Student: Which surface of the target does the binder cover?

Tutor: The target is a helix-turn-helix protein from Alphaproteobacteria. The binder, a nanobody, covers its first helix and the following loop, where basic side chains lie beside small and hydrophobic ones. All structures and binding outcomes here are computed, not measured.

Student: Here is the target: MTPQQCKAARAMLGLSQDGLAKRSGVAVSSIIPFEKGQRAPRNATLAAIRTALEAAGVEFIEENGGGAGVRLRR

And the starting binder, numbered sequentially rather than by an antibody scheme: EVQLVESGGGLVQAGGSLRLFCAASGFTLSSVDSAWLRQAPGKRREWVALISKDGDTNYADSVKDRFTISRDNAKNTVSLQMNSLKPEDTAIYFCARLGDDISRLWGQGTQVTVSS

What happens to binding when the binder carries D100F, D101L and R104K in CDR3?

Tutor: It is predicted to stay level, so the start remains the running best. F100 settles against the target's D18, G19 and K22, but L101 gives up the salt bridge to K22, and K104 touches nothing steadily. Gains and losses may cancel.

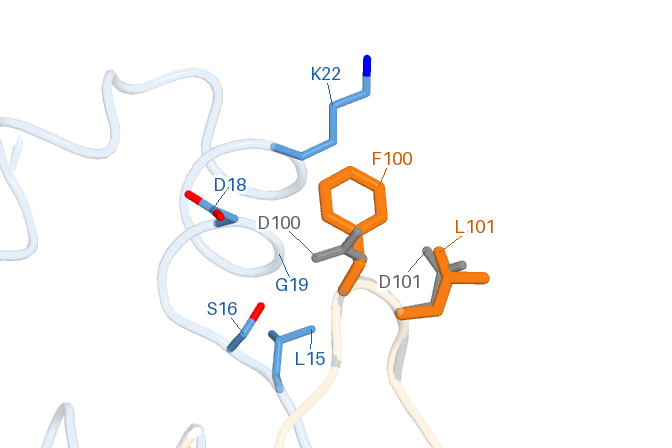
D100F and D101L near the target's D18, G19 and K22, with old side chains gray, new ones orange and target residues blue. Only one of the repeated predictions is pictured each time, with dashes for its possible hydrogen bonds; the text follows the consensus of the predictions, so the two can differ.

Student: Does the variant with L50R in CDR2 and D100R outperform the running best?

Tutor: No, it is predicted to underperform badly, with no reliable placement on the target. Both original side chains only graze it. Arginine at 50 would face the target's K7 and R10, so repulsion is plausible.

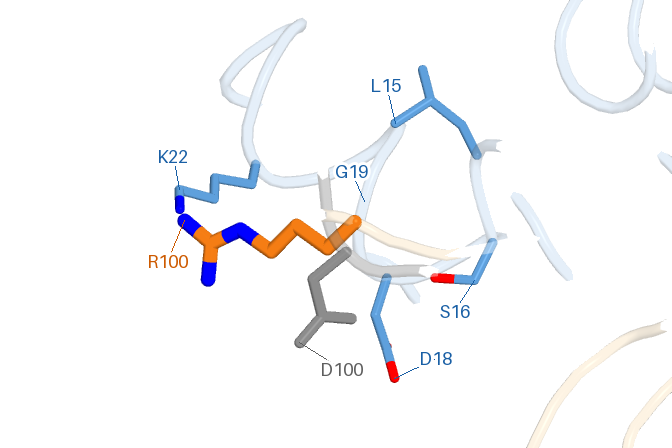
D100R, overlaid on the earlier pose, near the target's D18, G19 and K22.

Student: In which direction do L98F and I102N, in CDR3, push binding?

Tutor: Downward, in the prediction, and the pose becomes uncertain. L98 had rested on the target's A11 and G14 through S16, and I102 on L13, L15 and R23. Added bulk or lost hydrophobic contact could be responsible.

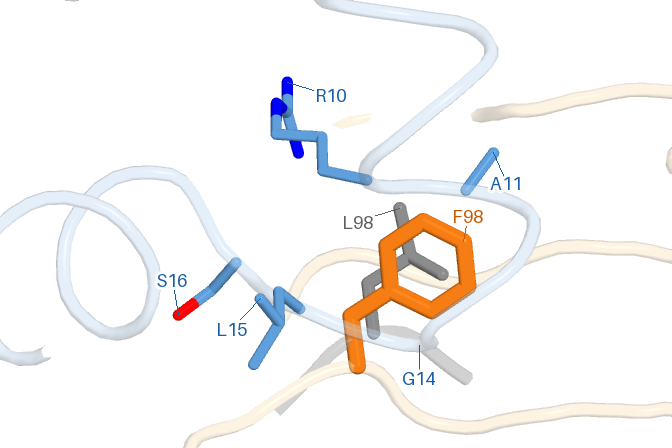
L98F beside the target's R10, A11 and G14 through S16.

Student: Is the binder worse after G99N, D100E and S103G?

Tutor: No, predicted binding is about the same, and none is kept. N99 preserves the hydrogen bonds to the target's G14 and S16, which use the binder's backbone. E100 leans on D18 and G19, while G103 loses a backbone bond to L13.

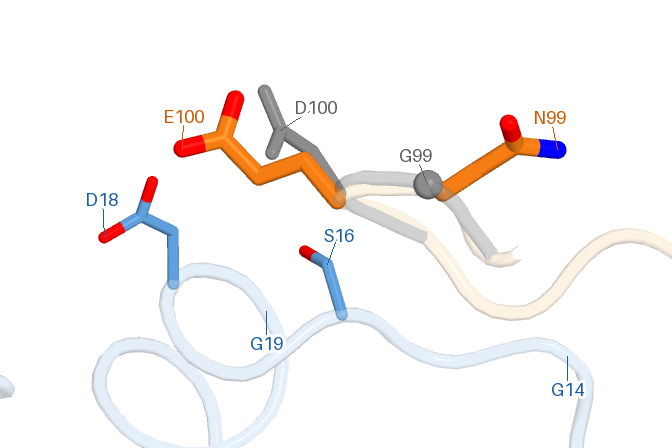
G99N and D100E with the target's G14, S16, D18 and G19.

Student: What is the effect of N58S in CDR2 with S103G?

Tutor: Positive, as predicted, making this the running best. S58 retains the hydrogen bond to the target's K7, and G103 this time keeps the backbone bond to L13. The binder's L37 shifts from the target's A11 to M12, but the contacts don't clearly explain the gain.

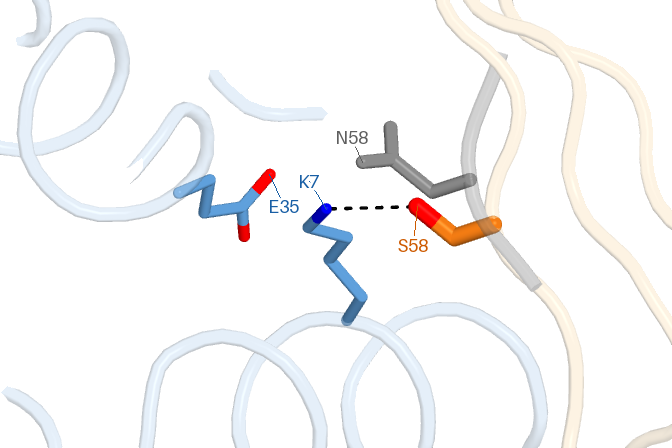
N58S near the target's K7 and E35.

Student: Claim: adding D54N in CDR2, I102F and G103N leaves binding about equal. True or false?

Tutor: True, by prediction, so the running best stands. F102 extends isoleucine's contacts to the target's A56, perhaps offsetting N54's lost salt bridge to K36 and N103's lost bond to L13.

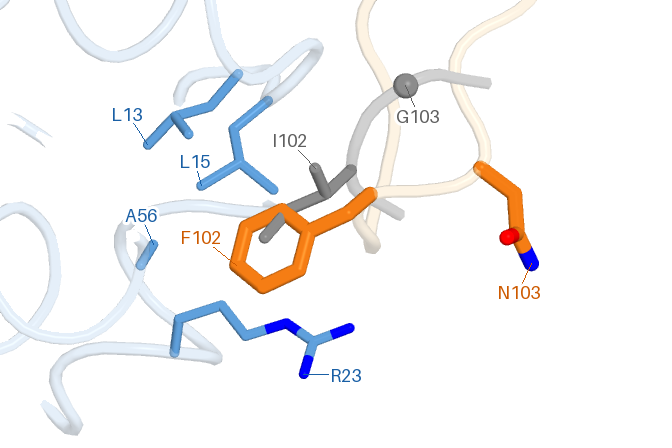
I102F and G103N near the target's L13, L15, R23 and A56.

Student: What happens with S52D in CDR2, L98E and I102G?

Tutor: Binding is expected to improve, and all three carry forward. Position 52, previously without a steady partner, forms a salt bridge with the target's K7. E98 trades hydrophobic contact for a salt bridge with R10, and G102 trades it for a backbone bond to G14. The binder's framework R44 also pairs with the target's E59. Matching charges probably helps, though no edit is isolated.

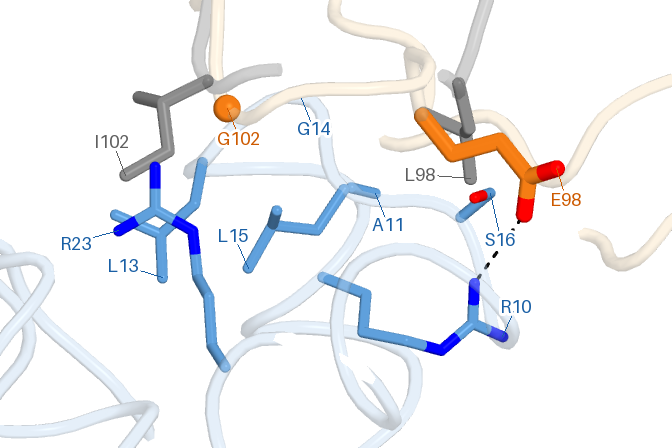
L98E and I102G with the target's R10, L13, G14, L15 and R23.

Student: Does the D52Y, D54P, S58P variant beat this new running best?

Tutor: No, it falls far behind in the prediction, without a dependable pose. Tyrosine removes the charge that paired with the target's K7, and the prolines may distort CDR2, where S58 touched the target's Q4.

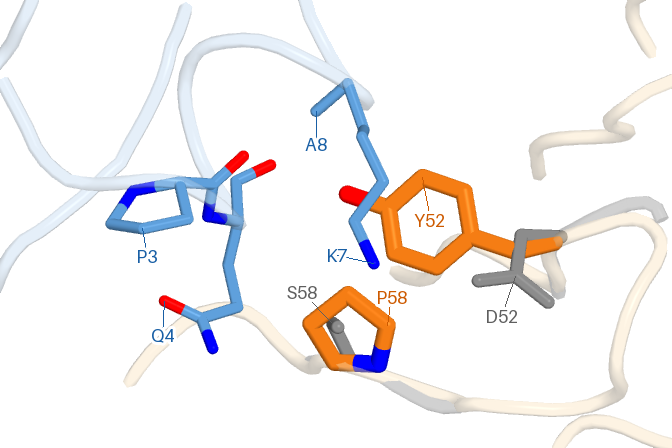
D52Y and S58P, overlaid on the earlier pose, near the target's Q4 and K7.

Student: Which way do S58L, R97Q and G102E push binding?

Tutor: Steeply downward, the model predicts. L58 still meets the target's Q4, and CDR3 position 97 makes little contact either way. E102 loses the backbone bond to G14, perhaps because that arrangement needs glycine's flexibility.

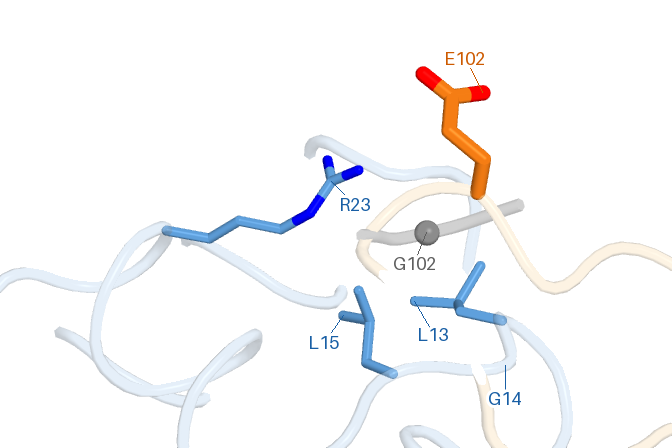
G102E near the target's L13, G14, L15 and R23.

Student: Is the binder worse after D54G, A96E and R104K?

Tutor: Yes, predicted binding is much worse, and no convincing pose emerges. R104 had lain against the target's L13 and hydrogen-bonded to the A56 backbone, which lysine may not reproduce. Positions 54 and 96 had only slight contact, though glutamate might crowd the target's A11.

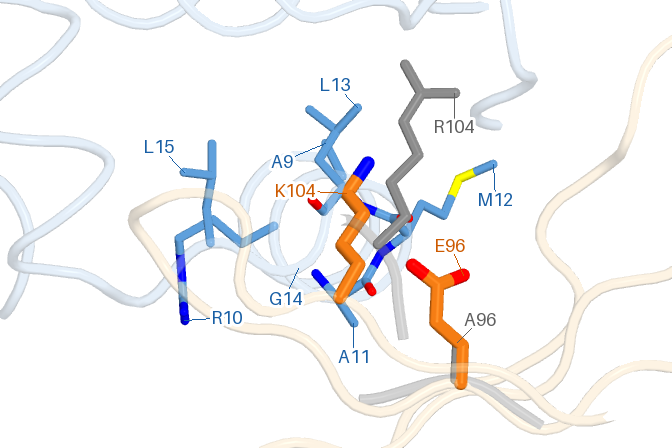
R104K and A96E, overlaid on the earlier pose, near the target's A11 and L13.

Student: What do R97W, G99R and D101L do?

Tutor: Negative, and strongly so in the prediction. W97 merely brushes the target. R99 keeps the backbone bond to G14 but loses S16, L101 no longer bonds to R23, and the binder's R104 lets go of L13 and A56. CDR3 seems to sit less snugly.

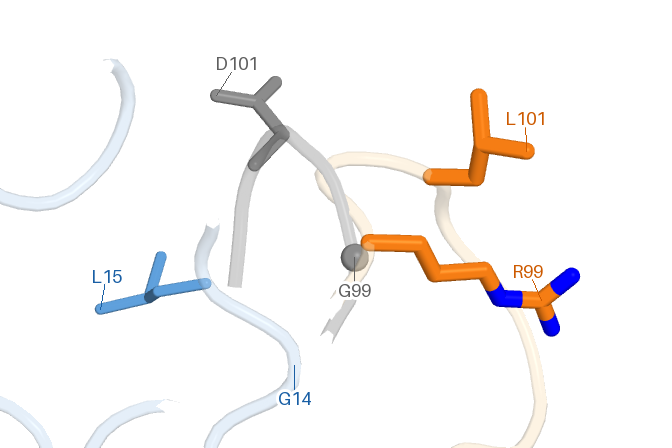
G99R and D101L beside the target's G14 and L15.

Student: Claim: the variant with D33A in CDR1 and G102A matches the running best. True or false?

Tutor: False; it is predicted to bind worse. A33 loses a salt bridge to the target's R10, and relief from the nearby negative E35 apparently does not compensate. A102 loses the G14 backbone bond, although the binder's D101 picks one up.

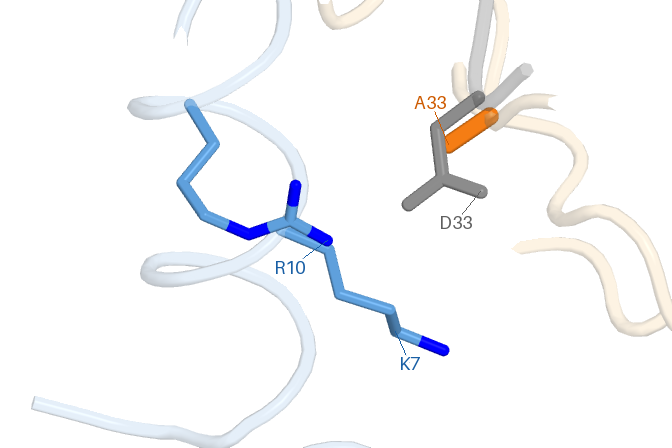
D33A near the target's K7 and R10.

Student: What happens with S58D, E98N and G102F?

Tutor: Predicted binding deteriorates sharply. D58 still touches the target's Q4, but neutral N98 lies against R10 and A11 without a salt bridge, and F102 loses the G14 bond. Phenylalanine was tolerated there earlier, so its effect may depend on its neighbors.

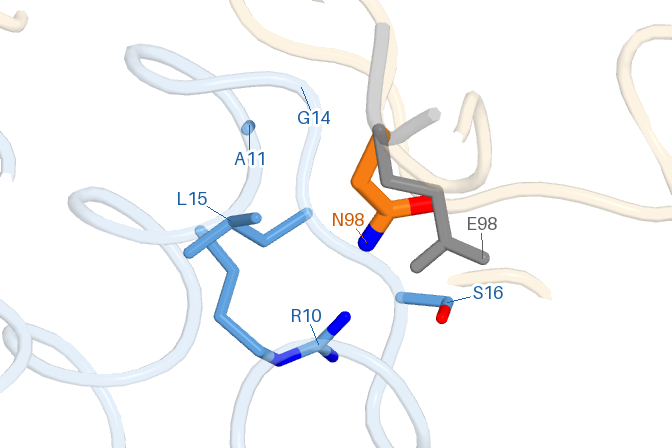
E98N facing the target's R10 and A11.

Student: Does the S58N, G103S, R104W variant outperform the running best?

Tutor: No, it is expected to do far worse, and its placement is unresolved. Two edits restore starting residues, while tryptophan replaces the arginine that reached the target's L13 and A56. Its bulk may not fit, but the reversions could contribute.

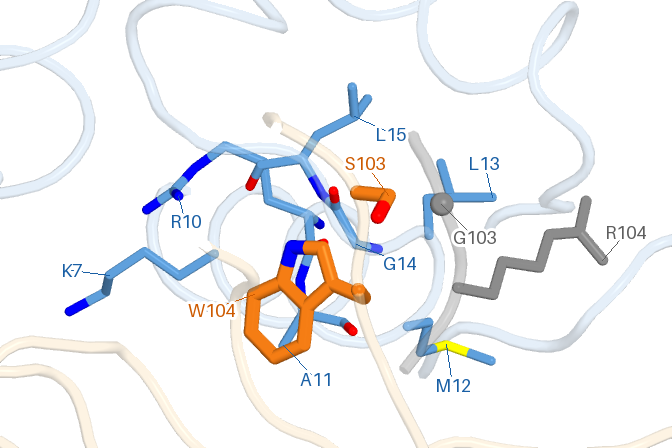
R104W and G103S, overlaid on the earlier pose, near the target's M12, L13 and G14.

Student: Where do E98Y, G99Y and D101M take binding?

Tutor: Far downward, by prediction. Y98 covers the target's A11 and G14 through S16, but offers R10 a hydrogen bond in place of a salt bridge. Y99 loses the backbone bonds to G14 and S16, and M101 the bond to R23. Extra hydrophobic surface seems a poor substitute.

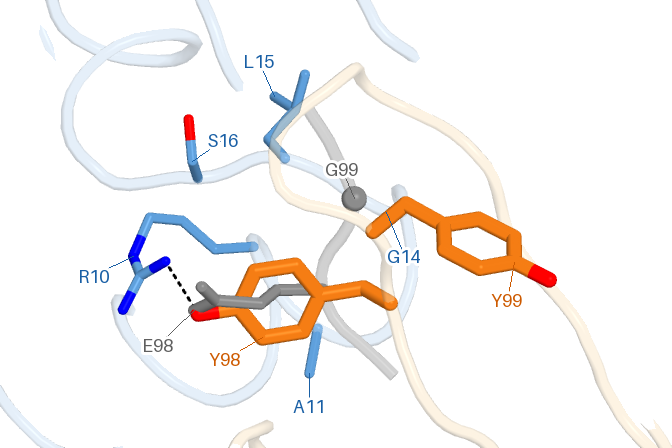
E98Y and G99Y with the target's R10, A11 and G14 through S16.

Student: Is the binder worse after D52T, E98D and D101Y?

Tutor: Yes, much worse in the model. D98 keeps the salt bridge to the target's R10, but T52 cannot pair with K7's charge, Y101 drops the R23 bond, and the binder's G102 releases G14. An acid at 98 appears insufficient by itself.

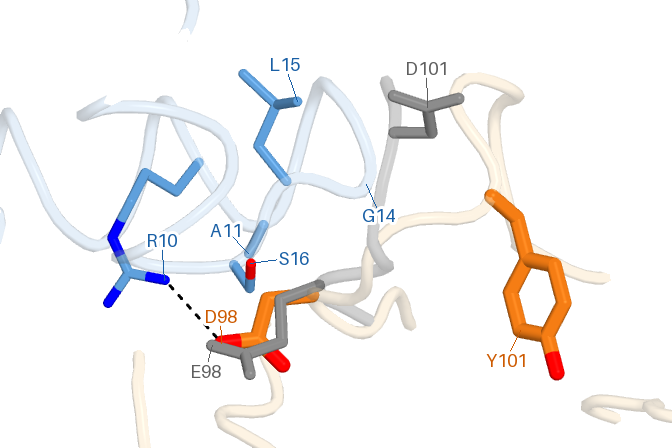
E98D and D101Y near the target's R10, G14 and L15.

Student: What is the effect of S58N with E98A?

Tutor: Negative, the prediction says. N58 keeps contact with the target's Q4 and adds a hydrogen bond to K7, while A98 touches R10 and A11 without the salt bridge. That loss is a likely cause, though the reversion may share the blame.

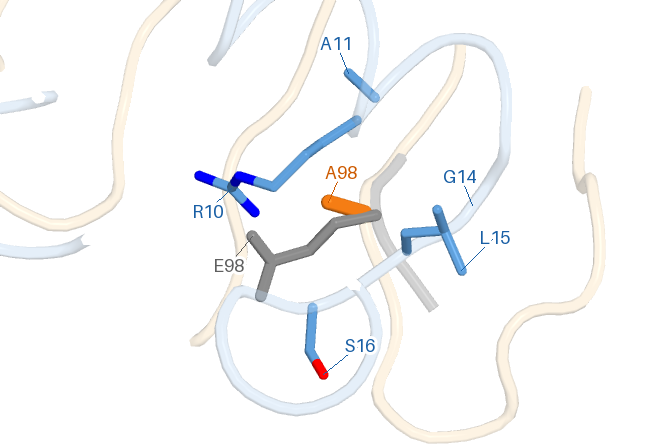
E98A facing the target's R10 and A11.

Student: Which design is best overall?

Tutor: The one carrying S52D, N58S, L98E, I102G and S103G. It is predicted to bind far better than the start, with moderate confidence in its interface.

Its sequence is: EVQLVESGGGLVQAGGSLRLFCAASGFTLSSVDSAWLRQAPGKRREWVALIDKDGDTSYADSVKDRFTISRDNAKNTVSLQMNSLKPEDTAIYFCAREGDDGGRLWGQGTQVTVSS

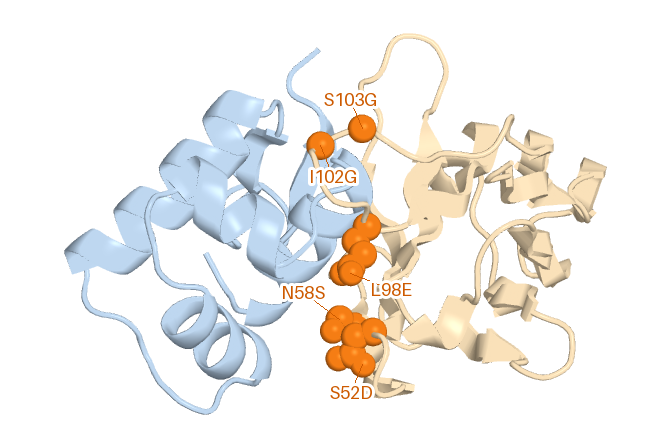
The final complex, target pale blue and binder pale orange, with side chains that differ from the start as orange spheres.

Student: So what does this target want from a binder?

Tutor: The predictions favor acidic side chains facing its first helix: binder D52 for the target's K7, and binder D33 and E98 for R10. They favor a CDR3 whose backbone bonds to the target's G14 and S16, with glycine at 99 and 102, D101 near R23, and R104 reaching L13 and A56. Small residues at 58 and 103 accompany a gain as well. The binder's framework adds L37 against the target's M12, R44 paired with E59, and backbone bonds from R45 and W47 to the strand carrying V70 and L72.

They disfavor removing those acids, placing arginine near K7 and R10, putting prolines in CDR2, and enlarging the CDR3 glycines once those salt bridges are in place. Since every variant combines edits, each preference is an inference.